Engineer: The target is an archaeal Sm domain-containing protein. Where does the minibinder sit?

Analyst: Along an exposed strand edge and the neighbouring helix and loops. None of these binders has been made or tested, so structures and outcomes alike are predictions.

Engineer: The target sequence is: MKNRPSKIKDPERNPLKTLQRAINNKILVRLKDGHEYTGRLIETDAYMNLVLTEAEELDKQGDPVARFGEVFIRGNNILYIKPDLTALGKGEY

The starting binder is: QKRKKFKYYFVYYYEVNGMTLYLIILYFEDGSTVKYAIGPNPTKEELKEVIEEIIELEEEEEQ

Modelled complex:
């Protein structure tokens, strides 16, 4: 089965723009080795490197194994990012 | 309570600095969407795995 990714020019469908909009939000990052981090995104760059604060590392079962003040994650280790975990922390009217 | 049921997805890619980045947008029957940013240069197998995993995650998270 073949995926057919689309090339985009629209900034609103740009993954880097999506991450820029997630600055100060709580996000989830799944790494290629299966580990996960959650934390507040405070920086990202054009290589998809991330700096999270108030970060937790989760094991493969989803249990916390470590907490960090700040963590740097190299983009090349990332499998995927969920940039909208802030919906859980913001509350809605 | 309306149950969140997956409908379809779109995969968009973006080339920058010699890398290929992807954004996946999931669409659900209730009209909602969820976006996932994918790490650089995924293999075909990794992309397939991510898509299947995030669909399951989003359908289960509402329960």
């Amino acid at each position: 089965m073949k995926n057919r990714p689309s090339k985009i020019k629209d900034p609103e469908r740009n993954p880097l723009k999506t991450l820029q909009r997630a600055i100060n939000n709580k996000i989830l990052v799944r790494l290629k080795d299966g580990h996960e981090y959650t934390g507040r995104l405070i920086e990202t760059d054009a290589y998809m490197n991330l700096v999270l604060t108030e970060a937790e590392e989760l094991d493969k079962q989803g249990d916390p194994v470590a907490r960090f003040g700040e963590v740097f994650i190299r983009g090349n280790n990332i499998l995927y990012i969920k940039p909208d975990l802030t919906a859980l922390g913001k509350g809605e009217y | 309570q309306k149950r969140k049921k997956f409908k379809y997805y779109f995969v968009y890619y973006y080339e920058v600095n010699g890398m290929t980045l992807y954004l996946i947008i999931l669409y659900f029957e209730d009209g909602s969407t969820v976006k996932y940013a994918i790490g650089p240069n995924p293999t075909k197998e990794e992309l397939k795995e991510v898509i299947e995993e995030i669909i399951e995650l989003e359908e289960e998270e509402e329960q």

The first candidate puts phenylalanine in place of the binder's Tyr36, valine in place of Ala37 and tyrosine in place of Gly39. What happens?

Analyst: In and just beyond strand 3, Tyr36 rests against target Tyr80 and Lys82, Ala37 meets target Leu19, and Ala37 and Gly39 form backbone hydrogen bonds with target Ile81 and Leu79 respectively. The candidate underperforms in silico, with no reliable pose. Added bulk may disturb the strand pairing.

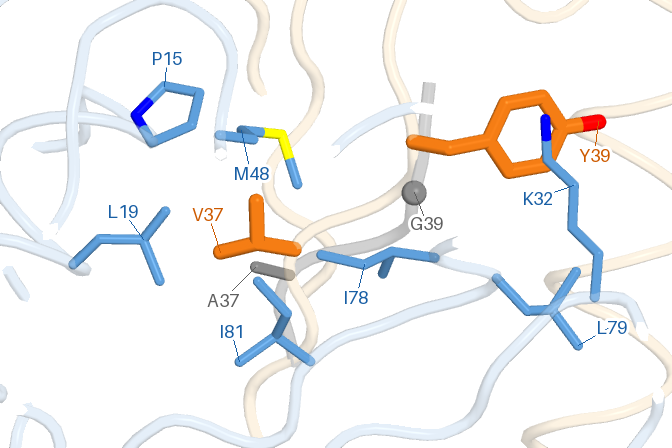
Valine 37 and tyrosine 39 near target Leu19, Leu79 and Ile81, with old side chains gray, new ones orange and target residues blue. In every panel, a dashed line is a polar contact in that particular model; the description keeps to bonds found in a majority of the models.

Engineer: What about lysine in place of Tyr22, leucine in place of Ile24 and valine in place of Pro40?

Analyst: In strand 2, Tyr22 grazes target Pro15 and Ile24 has no lasting contact; loop residue Pro40 meets target Met48 and Gly75. Predicted binding is weaker, and the placement is uncertain. Losing proline may loosen the loop.

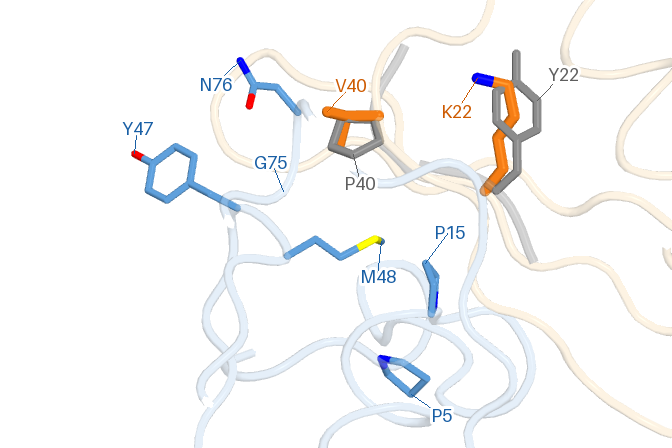
Valine 40 and lysine 22 with target Pro15, Met48 and Gly75.

Engineer: And histidine in place of Leu23 alone?

Analyst: Leu23, in strand 2, lies against target Arg13, Pro15 and Thr18. The candidate is inferior by the score and has no dependable pose. A rigid, polar ring probably fits this patch poorly.

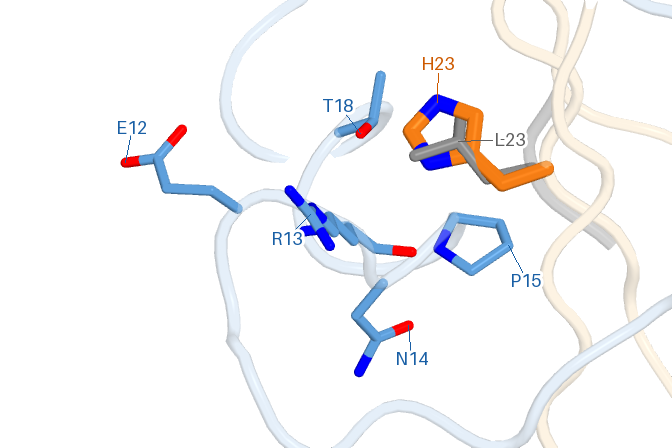
Histidine 23 beside target Arg13, Pro15 and Thr18.

Engineer: Glutamate in place of Tyr13?

Analyst: Tyr13, in strand 1, covers target Pro5 and Ser6. This candidate outperforms the start in silico and becomes the incumbent, the base for further changes. The pose shifts and Glu13 has no steady partner, so contacts don't explain the gain. Its charge may suit the target's lysine-rich N-terminal segment.

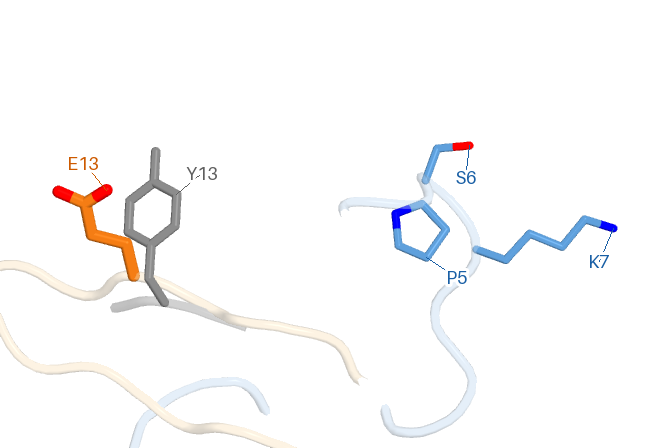
Glutamate 13 with target Pro5, Ser6 and Lys7.

Engineer: Glycine in place of Leu23, tyrosine in place of Val50 and methionine in place of Ile54?

Analyst: Leu23 covers the target's Pro15 patch. In the binder's helix, Val50 touches target Leu79 and Tyr80, and Ile54 shares that tyrosine. Predicted binding is far weaker, with no reliable pose. Glycine may both remove packing and destabilize the strand, though the helix changes could contribute.

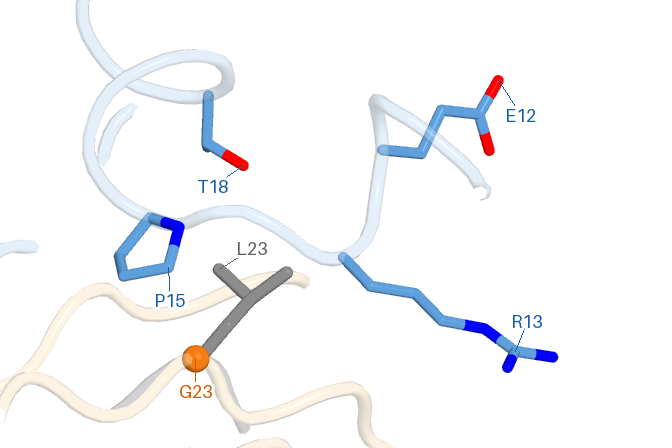
Glycine 23 opposite target Arg13, Pro15 and Thr18.

Engineer: Arginine in place of Leu21, glycine in place of Leu23 and isoleucine in place of Val50?

Analyst: Leu21, in strand 2, nestles among target Pro15, Leu16 and Met48; the other two sit as just described. The candidate underperforms heavily in silico and cannot be placed confidently. Losing both leucines probably dismantles a hydrophobic patch.

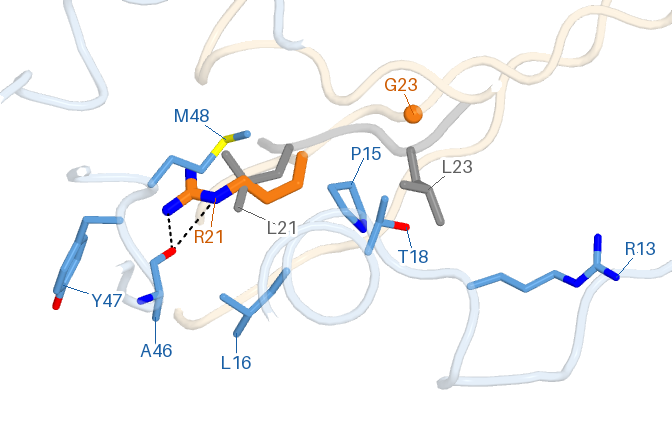
Arginine 21 and glycine 23 with target Pro15, Leu16 and Met48.

Engineer: Tyrosine in place of Ile25, threonine in place of Lys35 and valine in place of Leu57?

Analyst: Only Lys35, in strand 3, reaches the target, brushing its Ile81, Lys82 and Pro83. By the score, this is inferior. Tyr25 grazes target Arg13 and contacts form with target Lys9, but Tyr14 loses its hydrogen bond to target Asn14 and Ala37 leaves target Leu19. Those losses may outweigh the gains.

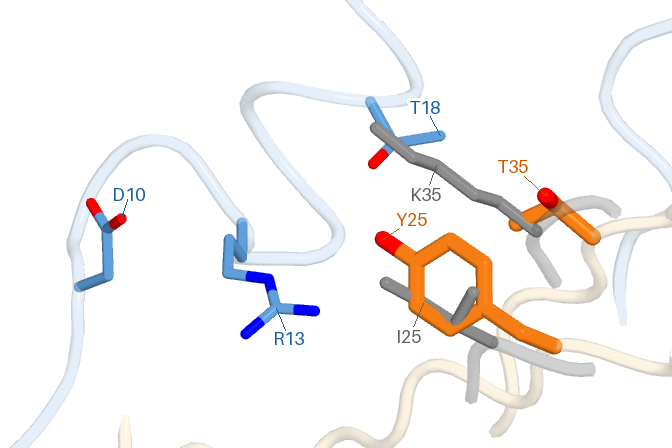
Threonine 35 and tyrosine 25 near target Arg13 and Thr18.

Engineer: Tryptophan in place of Tyr14, proline in place of Gly39 and isoleucine in place of Pro40?

Analyst: Tyr14, in strand 1, contacts target Asn14 and Pro15, Gly39 pairs with target Leu79, and Pro40 meets target Met48 and Gly75. Predicted binding is much weaker, without a trustworthy pose. Proline lacks a backbone amide hydrogen, so it may break the pairing at 39.

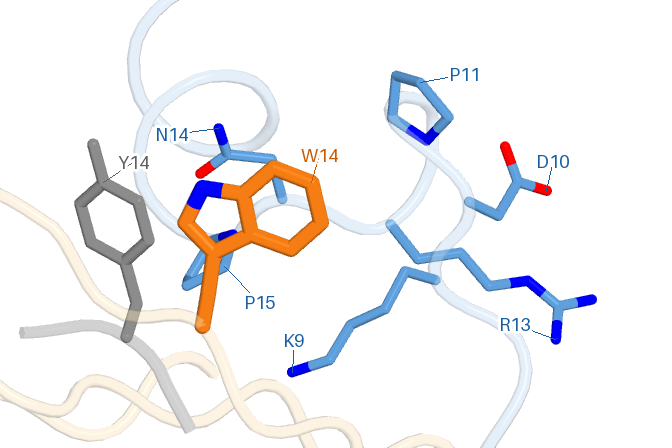
Tryptophan 14 near target Arg13, Asn14 and Pro15.

Engineer: Arginine in place of Tyr14, lysine in place of Leu23 and asparagine in place of Ile25?

Analyst: Tyr14 and Leu23 both touch target Pro15, while Ile25 has no steady partner. This candidate is far inferior by the score, its placement unresolved. The sheet loses hydrophobic surface and gains positive charge near target Arg13, plausibly a costly combination.

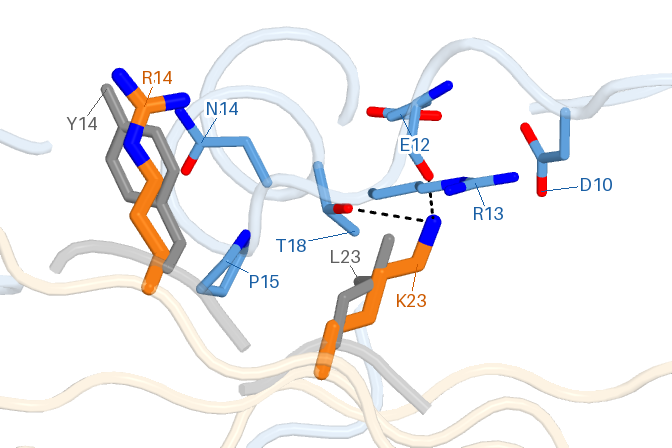
Lysine 23 and arginine 14 with target Arg13, Asn14 and Pro15.

Engineer: Isoleucine in place of Tyr8, valine in place of Phe10 and glutamate in place of Tyr22?

Analyst: In strand 1, Tyr8 skims target Asn3 and Phe10 leans on target Pro5; Tyr22 grazes target Pro15. The candidate underperforms in silico. Glu22 keeps its light touch, but neither smaller strand 1 residue holds the target, which may explain the decline.

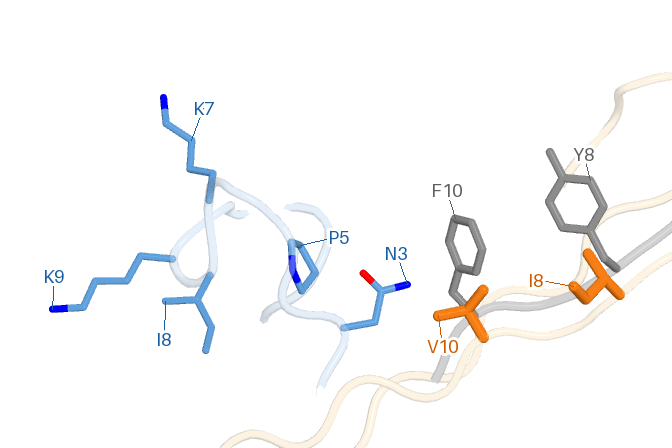
Valine 10 and isoleucine 8 with target Asn3 and Pro5.

Engineer: Isoleucine in place of Val11, leucine in place of Asn17 and phenylalanine in place of Leu23?

Analyst: Val11 has no stable contact, loop residue Asn17 bonds to the target's Ala46 backbone and touches its Tyr47, and Leu23 covers its usual patch. Predicted binding is weaker. Leu17 and Phe23 keep those neighbours, but the hydrogen bond disappears, the pose shifts and Ala37 leaves target Leu19. Any of these could matter.

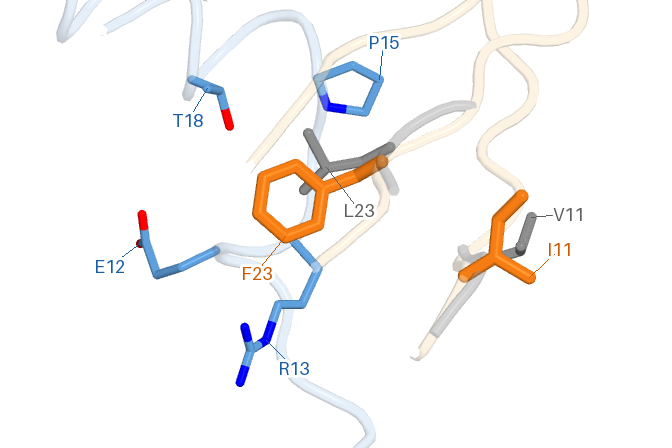
Phenylalanine 23 and isoleucine 11 with target Arg13, Pro15 and Thr18.

Engineer: Glutamine in place of Tyr14, glutamate in place of Lys35 and isoleucine in place of Ala37?

Analyst: Tyr14 bonds to target Asn14, Lys35 brushes the target's strand, and Ala37 touches target Leu19 and Ile81. Superior by the score, this becomes the incumbent. In a shifted pose, Gln14 bonds to the target's Leu16 backbone, while Ile37 keeps its strand pairing and reaches target Pro15, Thr18, Leu19 and Pro83. Glu35 makes only glancing contacts. Fuller packing and the new bond probably help, though no change is isolated.

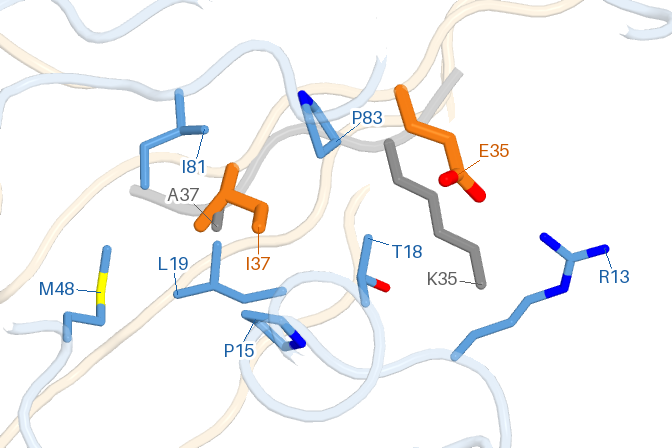
Isoleucine 37 and glutamate 35 with target Thr18, Leu19 and Pro83.

Engineer: Glutamate in place of Ser32?

Analyst: Ser32, in strand 3, just reaches target Leu88. Predicted binding is about the same, so the incumbent stays. Glu32 finds no partner, and a new salt bridge from binder Glu61 to target Lys82 brings no evident benefit.

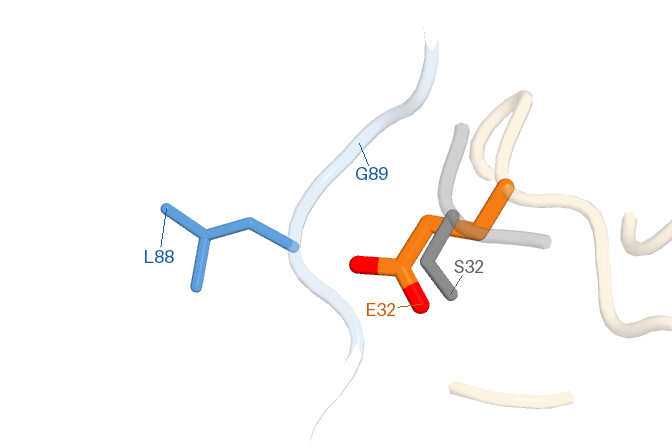
Glutamate 32 near target Leu88 and Gly89.

Engineer: Histidine in place of Phe10, lysine in place of Glu13 and arginine in place of Leu23?

Analyst: Phe10 now lacks steady contact, Glu13 skims target Lys7 and Lys9, and Leu23 touches target Arg13, Asn14, Pro15 and Thr18. The candidate roughly ties in silico and is not kept. Arg23 retains most of that packing and hydrogen-bonds to the target's Thr18 and Arg13 backbone, perhaps offsetting repulsion from target Arg21.

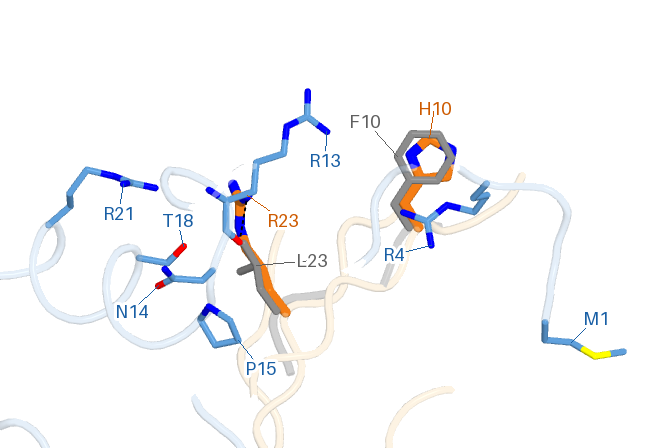
Arginine 23 and histidine 10 with target Arg13, Thr18 and Arg21.

Engineer: Tyrosine in place of Glu13, tryptophan in place of Gln14 and lysine in place of Tyr22?

Analyst: Glu13 and Tyr22 touch the target only lightly, whereas Gln14 bonds to its Leu16 backbone. The result is inferior by the score. Trp14 lies against target Pro11, Asn14 and Pro15 without that bond, and binder Val16 loses target Leu16. A looser hold on that leucine may be responsible.

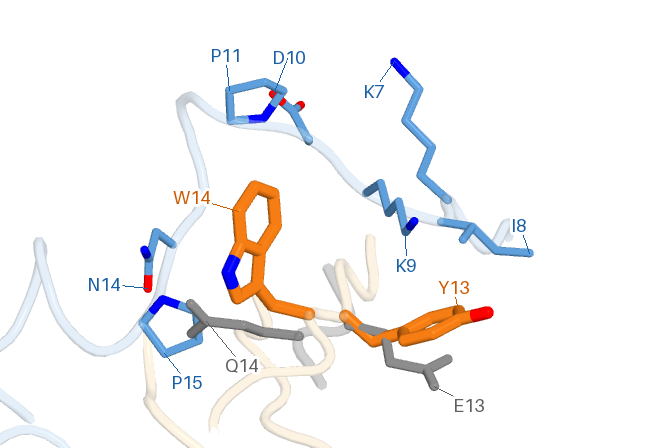
Tryptophan 14 and tyrosine 13 with target Lys7, Pro11 and Asn14.

Engineer: Glutamate in place of Lys44, arginine in place of Lys48 and isoleucine in place of Val50?

Analyst: Of these helix residues, only Val50 holds the target, at its Leu79 and Tyr80. Predicted binding is stronger, and all three changes carry forward. Ile50 keeps those partners, Arg48 has none, and Glu44 forms a salt bridge with target Lys7. Glu13 also pairs backbones with target Ile8, so better anchoring of the target's N-terminal segment is a plausible cause.

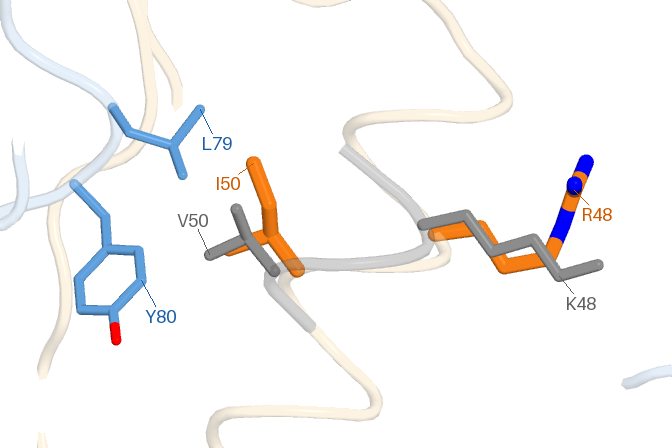
Isoleucine 50 and arginine 48 with target Leu79 and Tyr80.

Engineer: Valine in place of Phe6, lysine in place of Phe10 and valine in place of Thr33?

Analyst: Phe10 grazes target Ile8; loop residue Phe6 and Thr33 in strand 3 have no persistent contacts. The candidate outperforms the incumbent in silico and replaces it. Neither valine engages the target, and Lys10 sits near the like-charged target Arg13, so the contacts leave this gain unexplained.

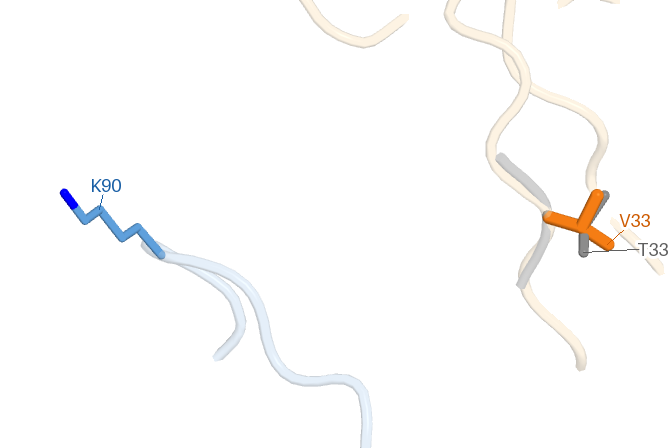
Valine 33 with target Lys90.

Engineer: Leucine in place of Glu13, aspartate in place of Glu15 and methionine in place of Glu58?

Analyst: Glu13 pairs with target Ile8, Glu15 brushes target Lys9, and helix residue Glu58 forms a salt bridge with target Lys82. Predicted binding is weaker. Leu13 preserves the pairing and Asp15 bridges to target Lys9, but Met58 lets go of target Lys82. Losing negative charge beside these lysines may be the cost.

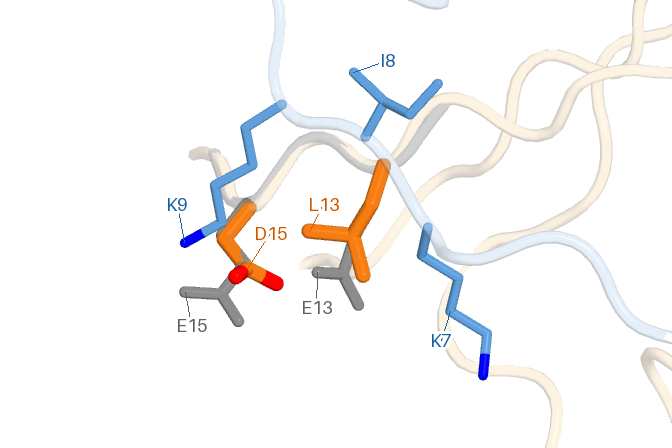
Leucine 13 and aspartate 15 beside target Lys7, Ile8 and Lys9.

Engineer: Proline in place of Lys2, arginine in place of Lys4 and leucine in place of Ile54?

Analyst: Neither lysine in the binder's opening loop holds the target, while Ile54 rests on target Tyr80. This candidate is superior by the score and is kept. Leu54 stays on that tyrosine as Ile50 leaves it, and Arg4 grazes target Leu88. These contacts offer no clear cause.

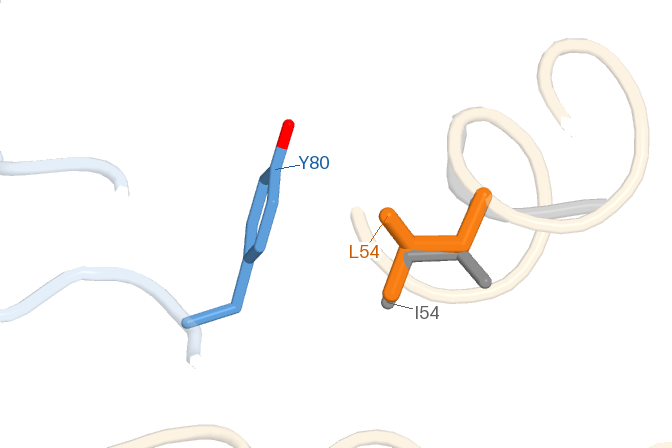
Leucine 54 against target Tyr80.

Engineer: Which design comes out best overall?

Analyst: That last one, whose predicted binding is far stronger than the start's, with a confidently modelled interface: QPRRKVKYYKVYEQEVNGMTLYLIILYFEDGSVVEYIIGPNPTEEELREIIEELIELEEEEEQ

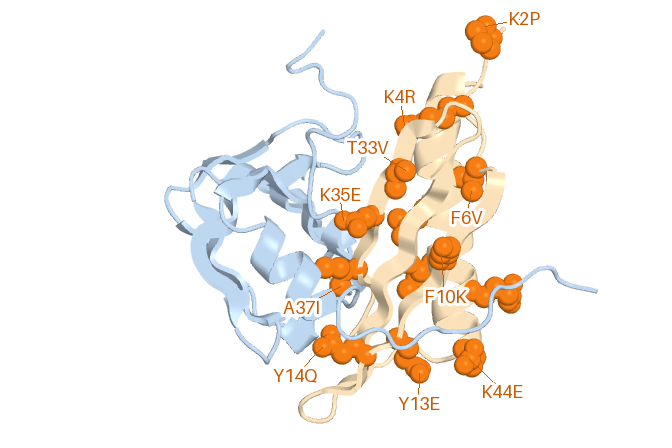
The final complex, with the target pale blue, the binder pale orange and side chains that differ from the start as orange spheres.

Engineer: So what does this target want from a binder?

Analyst: The predictions favor backbone pairing on both sides of the binder's sheet: Ile37 and Gly39 with target Ile81 and Leu79, and Val11 and Glu13 with target Ile8. Between them, they favor aliphatic side chains at binder positions 21, 23 and 37 around target Pro15, although arginine at 23 is tolerated in one combination. Binder Gln14 and Asn17 supply hydrogen bonds to the target's backbone. The binder's helix offers aliphatic residues at 50 and 54 to target Leu79 and Tyr80, and glutamates at 44 and 58 to target Lys7 and Lys82.

On the binder, the predictions disfavor rings or glycine at 23, arginine at 21, tryptophan at 14, and replacing Gly39 or Pro40. Only histidine at 23 is isolated among these, so the other cautions are inferences from combined changes.